# Binding the edge of a sheet on a GFA family protein

An exposed β-strand offers a binder backbone hydrogen bonds, but water can supply those too. A binder must also fit the side chains around that strand, which here mix aromatic and aliphatic surfaces with polar loops and positive charges. The target is a GFA family protein from Gammaproteobacteria, and the binder is an 89-residue minibinder. Every structure and binding outcome here comes from prediction, and none from measurement.

Target sequence: MSNQHFGSCLCGNVKFELSGNFQSFFLCHCTRCQKDSGSSYAANLFAKGGLLTWLQGETSVITYQHPNSLHTKSFCQNCGSALPTLADSINCVLVPAGCLDPSLSD

Starting binder: GPELIEATRVEYVQGGEIKPGFMQIDVERRDINFVPVDLLSEEEIRRFERRLREAMRRYREEGDPSALEEMRRVMREMREAYEEARRRQ

Co-folded model of the target and the binder:
Amino acid sequence: MSNQHFGSCLCGNVKFELSGNFQSFFLCHCTRCQKDSGSSYAANLFAKGGLLTWLQGETSVITYQHPNSLHTKSFCQNCGSALPTLADSINCVLVPAGCLDPSLSD
Amino acid sequence: GPELIEATRVEYVQGGEIKPGFMQIDVERRDINFVPVDLLSEEEIRRFERRLREAMRRYREEGDPSALEEMRRVMREMREAYEEARRRQ
């Protein structure tokens, strides 16, 4: 049974839904993750077999693939904030933790 | 050539715990592996990390395809060492 998760970029132009479960939550301190996030680490969730649906603003989503690496960054072209990336090669959705909207189950 | 395997030092977060370790993405096997290191000595961790870094360097700079299998072997050996340490806990 899959959970549904919702998220958005900072400006609100992009909205998405992720159907699935997160198997892994990693904090990465490598230089690429630091430059990508602008923070001392990047916090990423991995949803193997997850289904990513863009609810709004898909055309504003830009994906950068860093050369000679597996590092990929998706972001909103208007505000720059990080968004999920499909990692088809490993059948996962990579989700920057900060782009998830807080739970509305309260 | 294209990057097929990468290993990165990370912290894995589960159930209110944070465990340091190595995450390895393997495109050929379509897999993500994590091996914790919190039960290993600093010396063991440094030895494994040096082997991973050298193998990644050989692949990226010299195009040595045997480096990919070395990266997999280091992860297996690290997991074996971790499991041995856990049994003695």
């Amino acid at each position: 049974m899959s959970n549904q998760h919702f998220g958005s970029c900072l400006c609100g132009n992009v909205k998405f839904e992720l159907s699935g479960n997160f198997q892994s939550f990693f904090l990465c301190h490598c230089t690429r993750c630091q430059k990508d996030s602008g923070s001392s680490y990047a916090a990423n969730l991995f949803a193997k077999g997850g289904l990513l649906t863009w609810l709004q603003g898909e055309t504003s989503v830009i994906t950068y693939q860093h050369p000679n690496s597996l590092h990929t960054k998706s972001f909103c072209q208007n505000c720059g904030s990080a968004l999920p990336t499909l990692a088809d090669s490993i059948n996962c959705v990579l989700v920057p933790a900060g782009c998830l909207d807080p739970s509305l189950s309260d | 050539g294209p990057e097929l395997i990468e290993a990165t030092r990370v912290e894995y977060v589960q159930g209110g715990e944070i465990k340091p370790g190595f995450m390895q993405i393997d495109v050929e096997r379509r897999d993500i592996n994590f091996v914790p290191v919190d039960l290993l000595s600093e010396e063991e961790i440094r030895r494994f990390e040096r082997r991973l870094r050298e193998a990644m360097r050989r692949y990226r700079e010299e195009g040595d395809p045997s480096a990919l299998e070395e990266m997999r072997r280091v992860m297996r050996e690290m997991r074996e060492a971790y499991e041995e340490a856990r049994r003695r806990q």

Each variant is built on the current lead, initially this starting binder, and compared with it.

## The N-terminal segment and the target's loops

The first variant combines E3R, E6P and V13A. Binder E3 and E6 lie against target S69 and L70; E6 also forms a salt bridge with target R32 and hydrogen-bonds to the L70 backbone. Binder V13 pairs its backbone with target F25 and touches F25 and L27. The model suggests that these replacements leave affinity far lower, with no reliable bound structure. Lost negative charge near R32, proline's missing amide hydrogen and alanine's small size could all contribute.

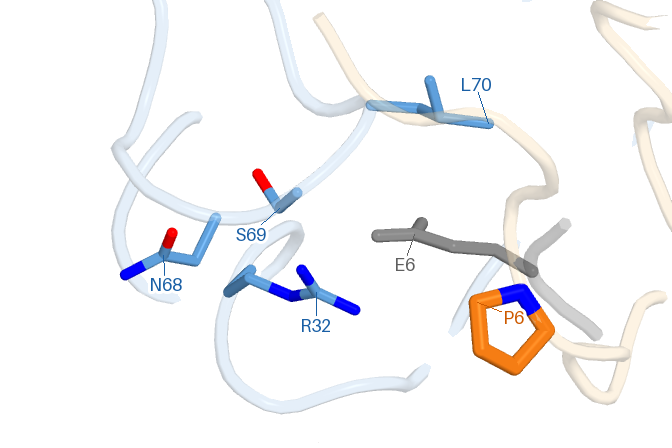
E6P overlaid on the lead's pose near target R32, N68, S69 and L70, with the old side chain gray, the new one orange and target residues blue. Dashes in these pictures mark polar contacts in a single prediction; a bond that most other predictions lack is treated as absent in the text.

Next come M23R, V27A and R30Q. Binder M23 rests on target F26 and F46, and V27 on target L70 and S89, while R30 hydrogen-bonds to target K48 and the backbones of D88 and S89. Against the current lead, the predicted binding advantage goes to the variant by a wide margin, and all three replacements carry forward. R23 keeps F26, A27 only grazes the target, and Q30 keeps just its backbone bond to K48. Meanwhile, binder E6 leaves S69 and L70, and E3 gains a salt bridge with target R32 and hydrogen bonds to the N68 and L70 backbones. This reseating may explain the gain, but no single replacement can be credited.

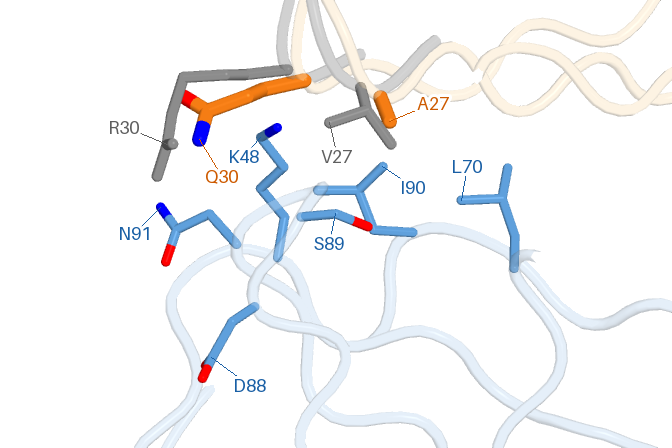
R30Q and V27A near target K48, L70, D88, S89 and I90.

## The target's hydrophobic patch and its rim

E3K, R23A and I32A alter the binder's glutamate at target R32, its arginine on target F26, and an isoleucine touching target F26, F46 and I90. Adding them should make binding much weaker, and the model finds no convincing complex. Lysine probably repels R32, while the alanines offer less surface to cover the patch.

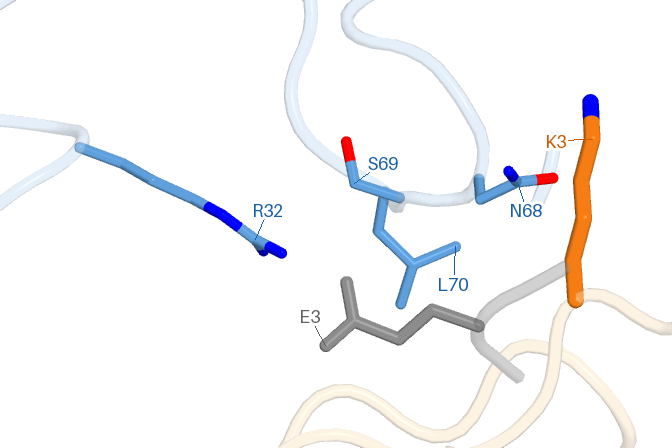
E3K overlaid on the lead's pose near target R32, N68, S69 and L70.

Another variant carries L4Y, V13M and I32V. Binder L4 brushes target L70, V13 lies on target F25 and L27, and I32 spans the patch. Incorporating these is predicted to reduce affinity sharply. Y4 stays peripheral, M13 keeps F25 but loses L27, and V32 retains only F46. Binder E3 also loses its salt bridge and backbone bonds, so poorer packing may unsettle the wider interface.

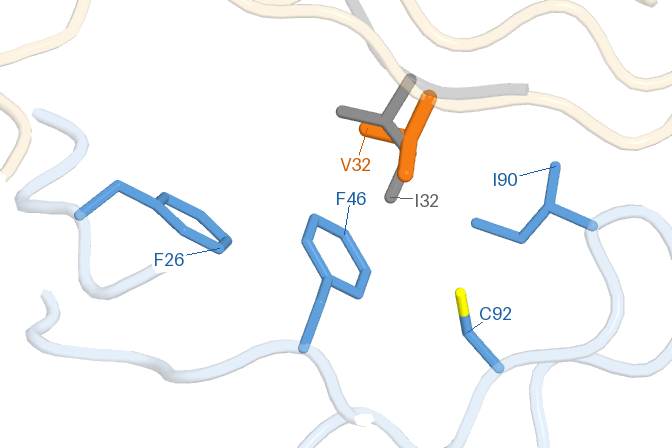
I32V near target F26, F46, I90 and C92.

E3D, R23Y and F34E change the binder's link to target R32 and two side chains resting on target F26. The model suggests that affinity ends up far lower, and it cannot place the binder with confidence. Aspartate keeps the charge but may lack the reach, and glutamate is probably a poor neighbor for the F26 ring.

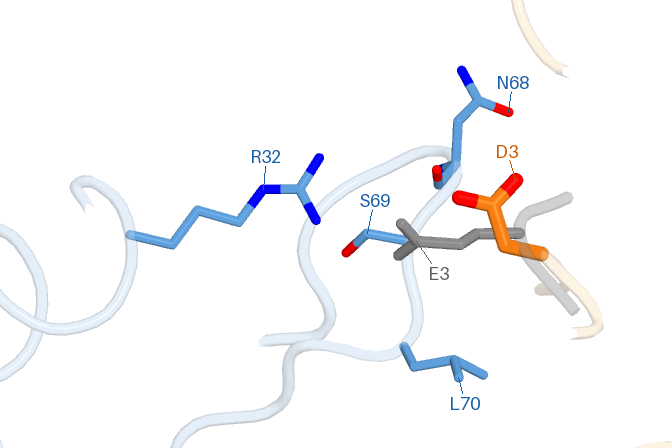
E3D near target R32, N68, S69 and L70.

R23M, A27D and I32F replace binder residues that respectively touch target F26, skim target L70, S89 and I90, and span the patch. In predicted binding, the current lead holds a large advantage, and no dependable complex emerges. Methionine is the starting residue at 23, so likelier problems are a charge beside the target's aliphatic residues or a ring too bulky for position 32.

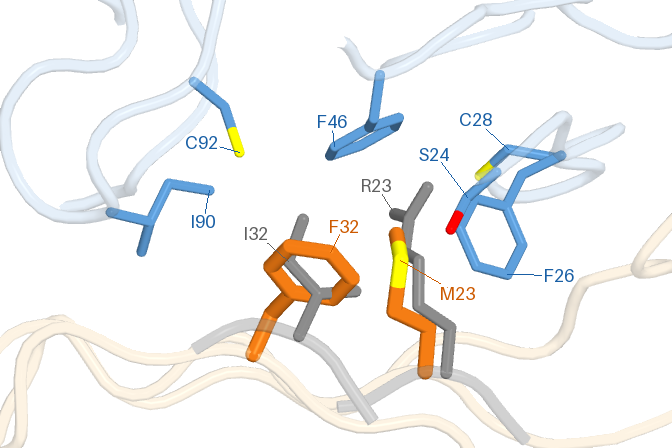
I32F and R23M near target F26, F46 and I90.

## The paired strand and its flanks

E11R comes with R23A. Binder E11 pairs its backbone with target L27, packs against it and hydrogen-bonds to target H29; binder R23 touches target F26. Adding the pair should weaken binding greatly. Yet both new residues keep those contacts, and binder Y12 gains a bond to the target Q23 backbone. Farther away, binder E3 loses its N68 bond and L70 packing. The local contacts do not explain so large a drop.

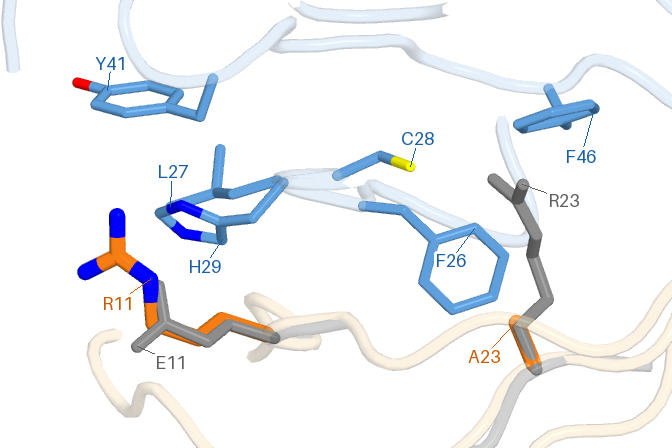
E11R and R23A near target F26, L27, H29 and F46.

V13A and R23F change the binder's valine on target F25 and L27 and its arginine on target F26. Incorporating them is expected to cut affinity steeply, and no credible pose results. Alanine can still pair through its backbone, but it covers less surface and favors strands less than valine does. The new phenylalanine may also fit badly.

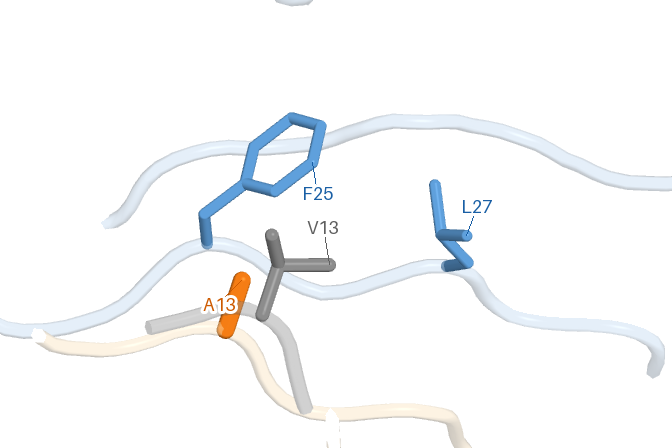
V13A beside target F25 and L27.

P2M and I5W affect binder residues that only brush target N68 and L70, respectively. The model suggests that they leave affinity much lower, with the binder's placement uncertain. Such light contacts explain little, though losing proline's rigidity or adding tryptophan's bulk might disturb nearby binder E3.

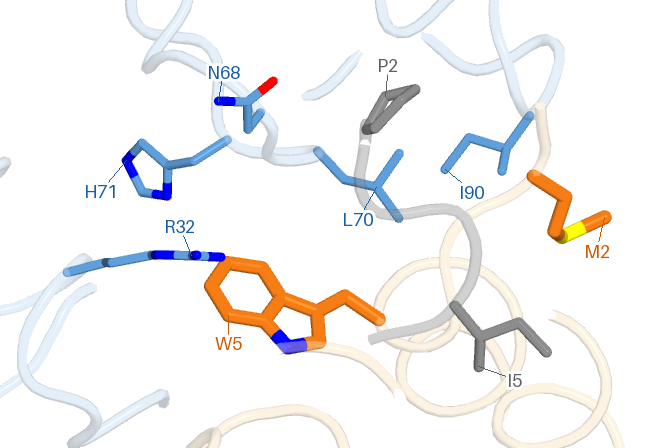
I5W and P2M overlaid on the lead's pose near target R32, N68 and L70.

E3W, Y12D and A27L replace the binder's glutamate at target R32, a tyrosine on target S24 and F26, and the alanine near target L70. The predicted comparison strongly favors the current lead. W3 lies against target N68, S69 and L70 without the salt bridge or hydrogen bonds, D12 loses S24, and L27 settles on L70. Binder I25 and I32 lose target F46 and F26, respectively. The added nonpolar bulk apparently cannot repay these losses.

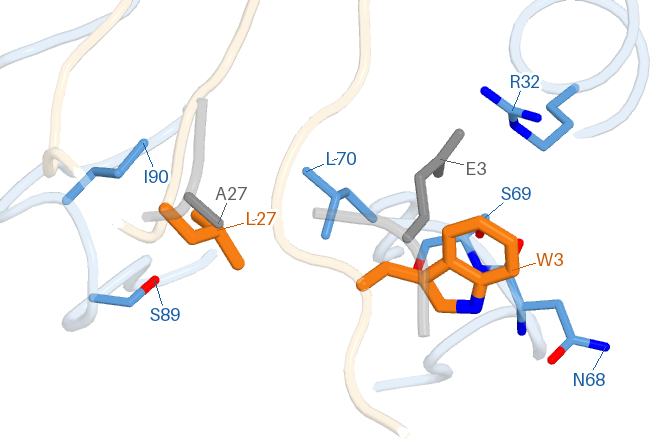
E3W and A27L near target R32, N68, S69, L70 and I90.

## The face of the binder's sheet

R23Q, I25E and Q30S arrive together. Binder R23 touches target F26, I25 nestles among target F46, L70 and I90, and Q30 bonds through its backbone to target K48. Adding these should make binding far weaker, and no trustworthy complex forms in the model. Putting glutamate among hydrophobic side chains is the likeliest cost, since burying a charge strips away its water.

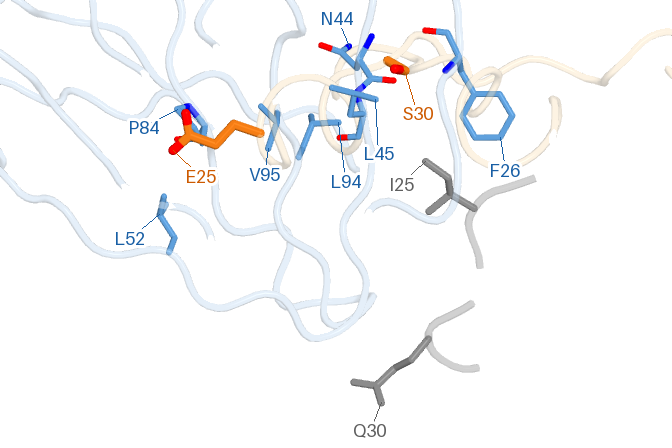
I25E and Q30S overlaid on the lead's pose, with target residues including F26, N44, L45 and L52.

V13A now accompanies F34M, changing binder contacts with target F25 and L27 and with target F26, respectively. Incorporating them is predicted to reduce affinity greatly, again without a well-defined pose. Every variant containing V13A fares this way, which suggests that valine matters, although it is never replaced alone.

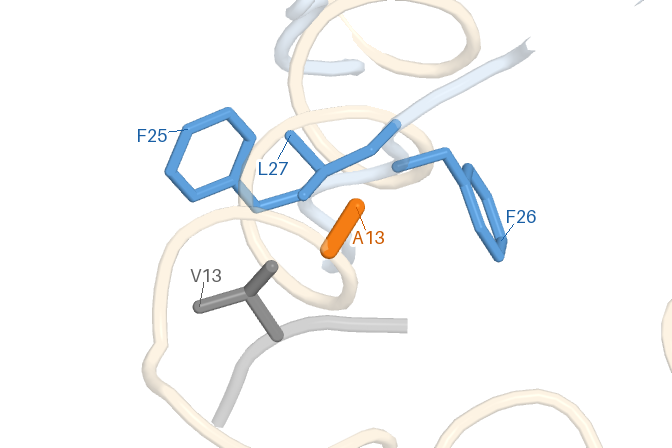
V13A overlaid on the lead's pose near target F25, F26 and L27.

E3Y, Y12K and D26N replace the binder's glutamate at target R32, its tyrosine on target S24 and F26, and an aspartate grazing target I90. The model suggests that affinity falls a long way, and it settles on no binding arrangement. Losing both the salt bridge and an aromatic partner for F26 is a plausible cause.

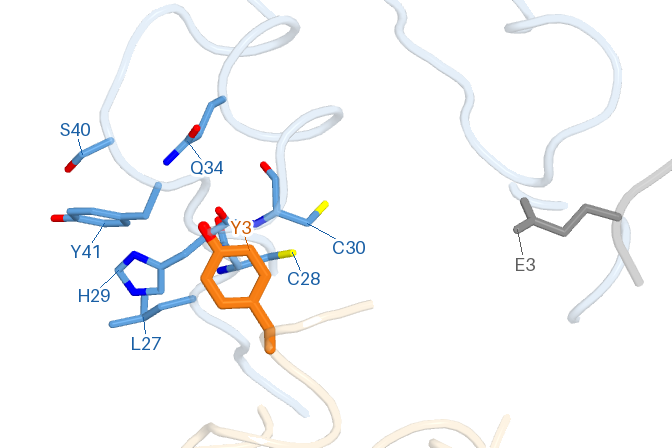
E3Y overlaid on the lead's pose, with target residues including L27, C28, H29 and C30.

Y12H, D31R and F34Y change the two binder rings on target F26, with Y12 also touching S24, and an aspartate at the fringe of target I90. Predicted binding is roughly a tie, so the current lead stays. H12 and Y34 both touch F26, although H12 loses S24; R31 remains marginal, and binder A27 leans more on target L70. Keeping aromatic rings at both positions may be why these replacements are tolerated.

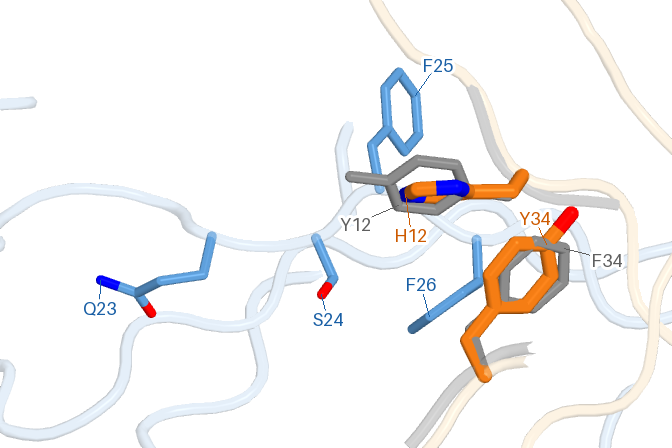
Y12H and F34Y near target Q23, S24, F25 and F26.

## The periphery and the central patch

G1Q and I18T involve binder G1, which just reaches target N68, and I18, which has no consistent target contact. Adding them should make binding tighter, and this variant becomes the current lead. Q1 still only brushes N68, and T18 makes no steady contact. The interface does not explain the gain, which may arise within the binder itself.

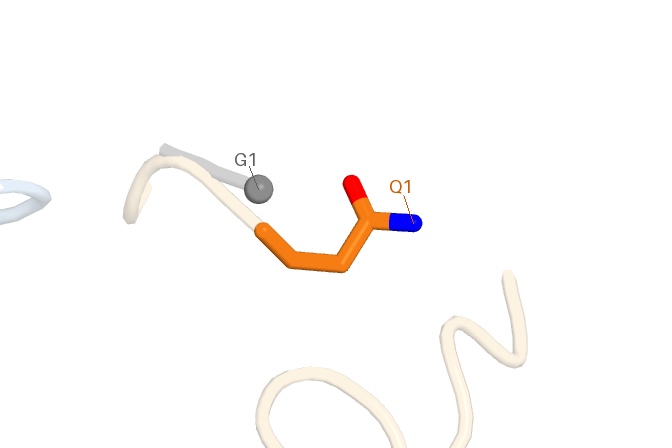
G1Q, with no target residue near enough to draw.

D26E and I32V change a binder aspartate grazing target I90 and the isoleucine on target F26, F46 and I90. Incorporating them is expected to reduce affinity markedly. Both new residues keep those partners, while binder Q30 gains target I90 and binder T8 loses target C30. Valine may fill the patch less snugly, in keeping with the earlier I32V variant, but the contacts account poorly for the size of the loss.

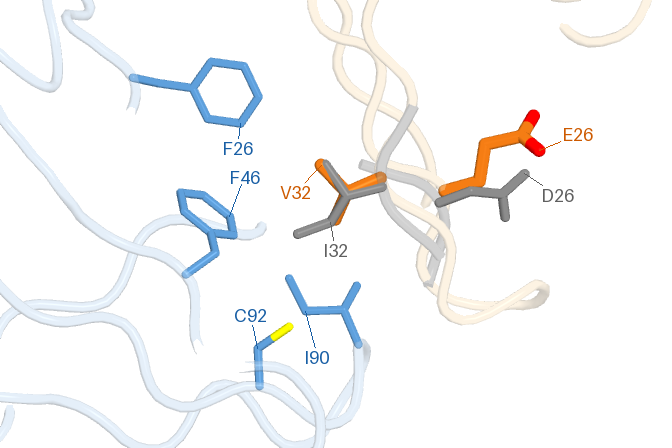
I32V and D26E near target F26, F46, I90 and C92.

## What this target wants

The best design carries G1Q, I18T, M23R, V27A and R30Q, and is predicted to bind far better than the starting binder, with a confidently modelled interface.

Final binder: QPELIEATRVEYVQGGETKPGFRQIDAERQDINFVPVDLLSEEEIRRFERRLREAMRRYREEGDPSALEEMRRVMREMREAYEEARRRQ

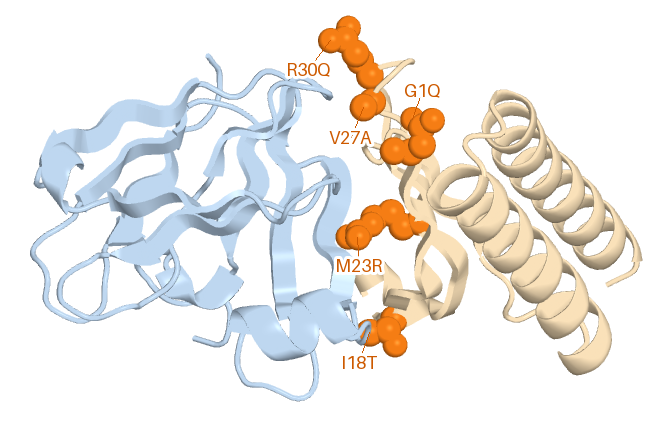
The final complex, with the target pale blue, the binder pale orange and side chains that differ from the start as orange spheres.

The predictions favor a strand that pairs binder E11 and V13 with target L27 and F25, with binder T8 and V10 resting on target C30 and C28. They favor valine at binder 13, isoleucines at 25 and 32 over the target's F46 and I90, and aromatic rings at 12 and 34 against target F26, where histidine and tyrosine, respectively, appear acceptable. Binder E3 and E6 meet target R32, and E3 also bonds to the backbone at target N68 and L70. Binder R23, A27 and Q30 are favored as a set.

The predictions argue against replacing binder E3, even with aspartate, against shrinking or enlarging binder 13 or 32, and against acidic side chains facing the hydrophobic patch. Because every variant changes several residues, these preferences are inferred from combinations.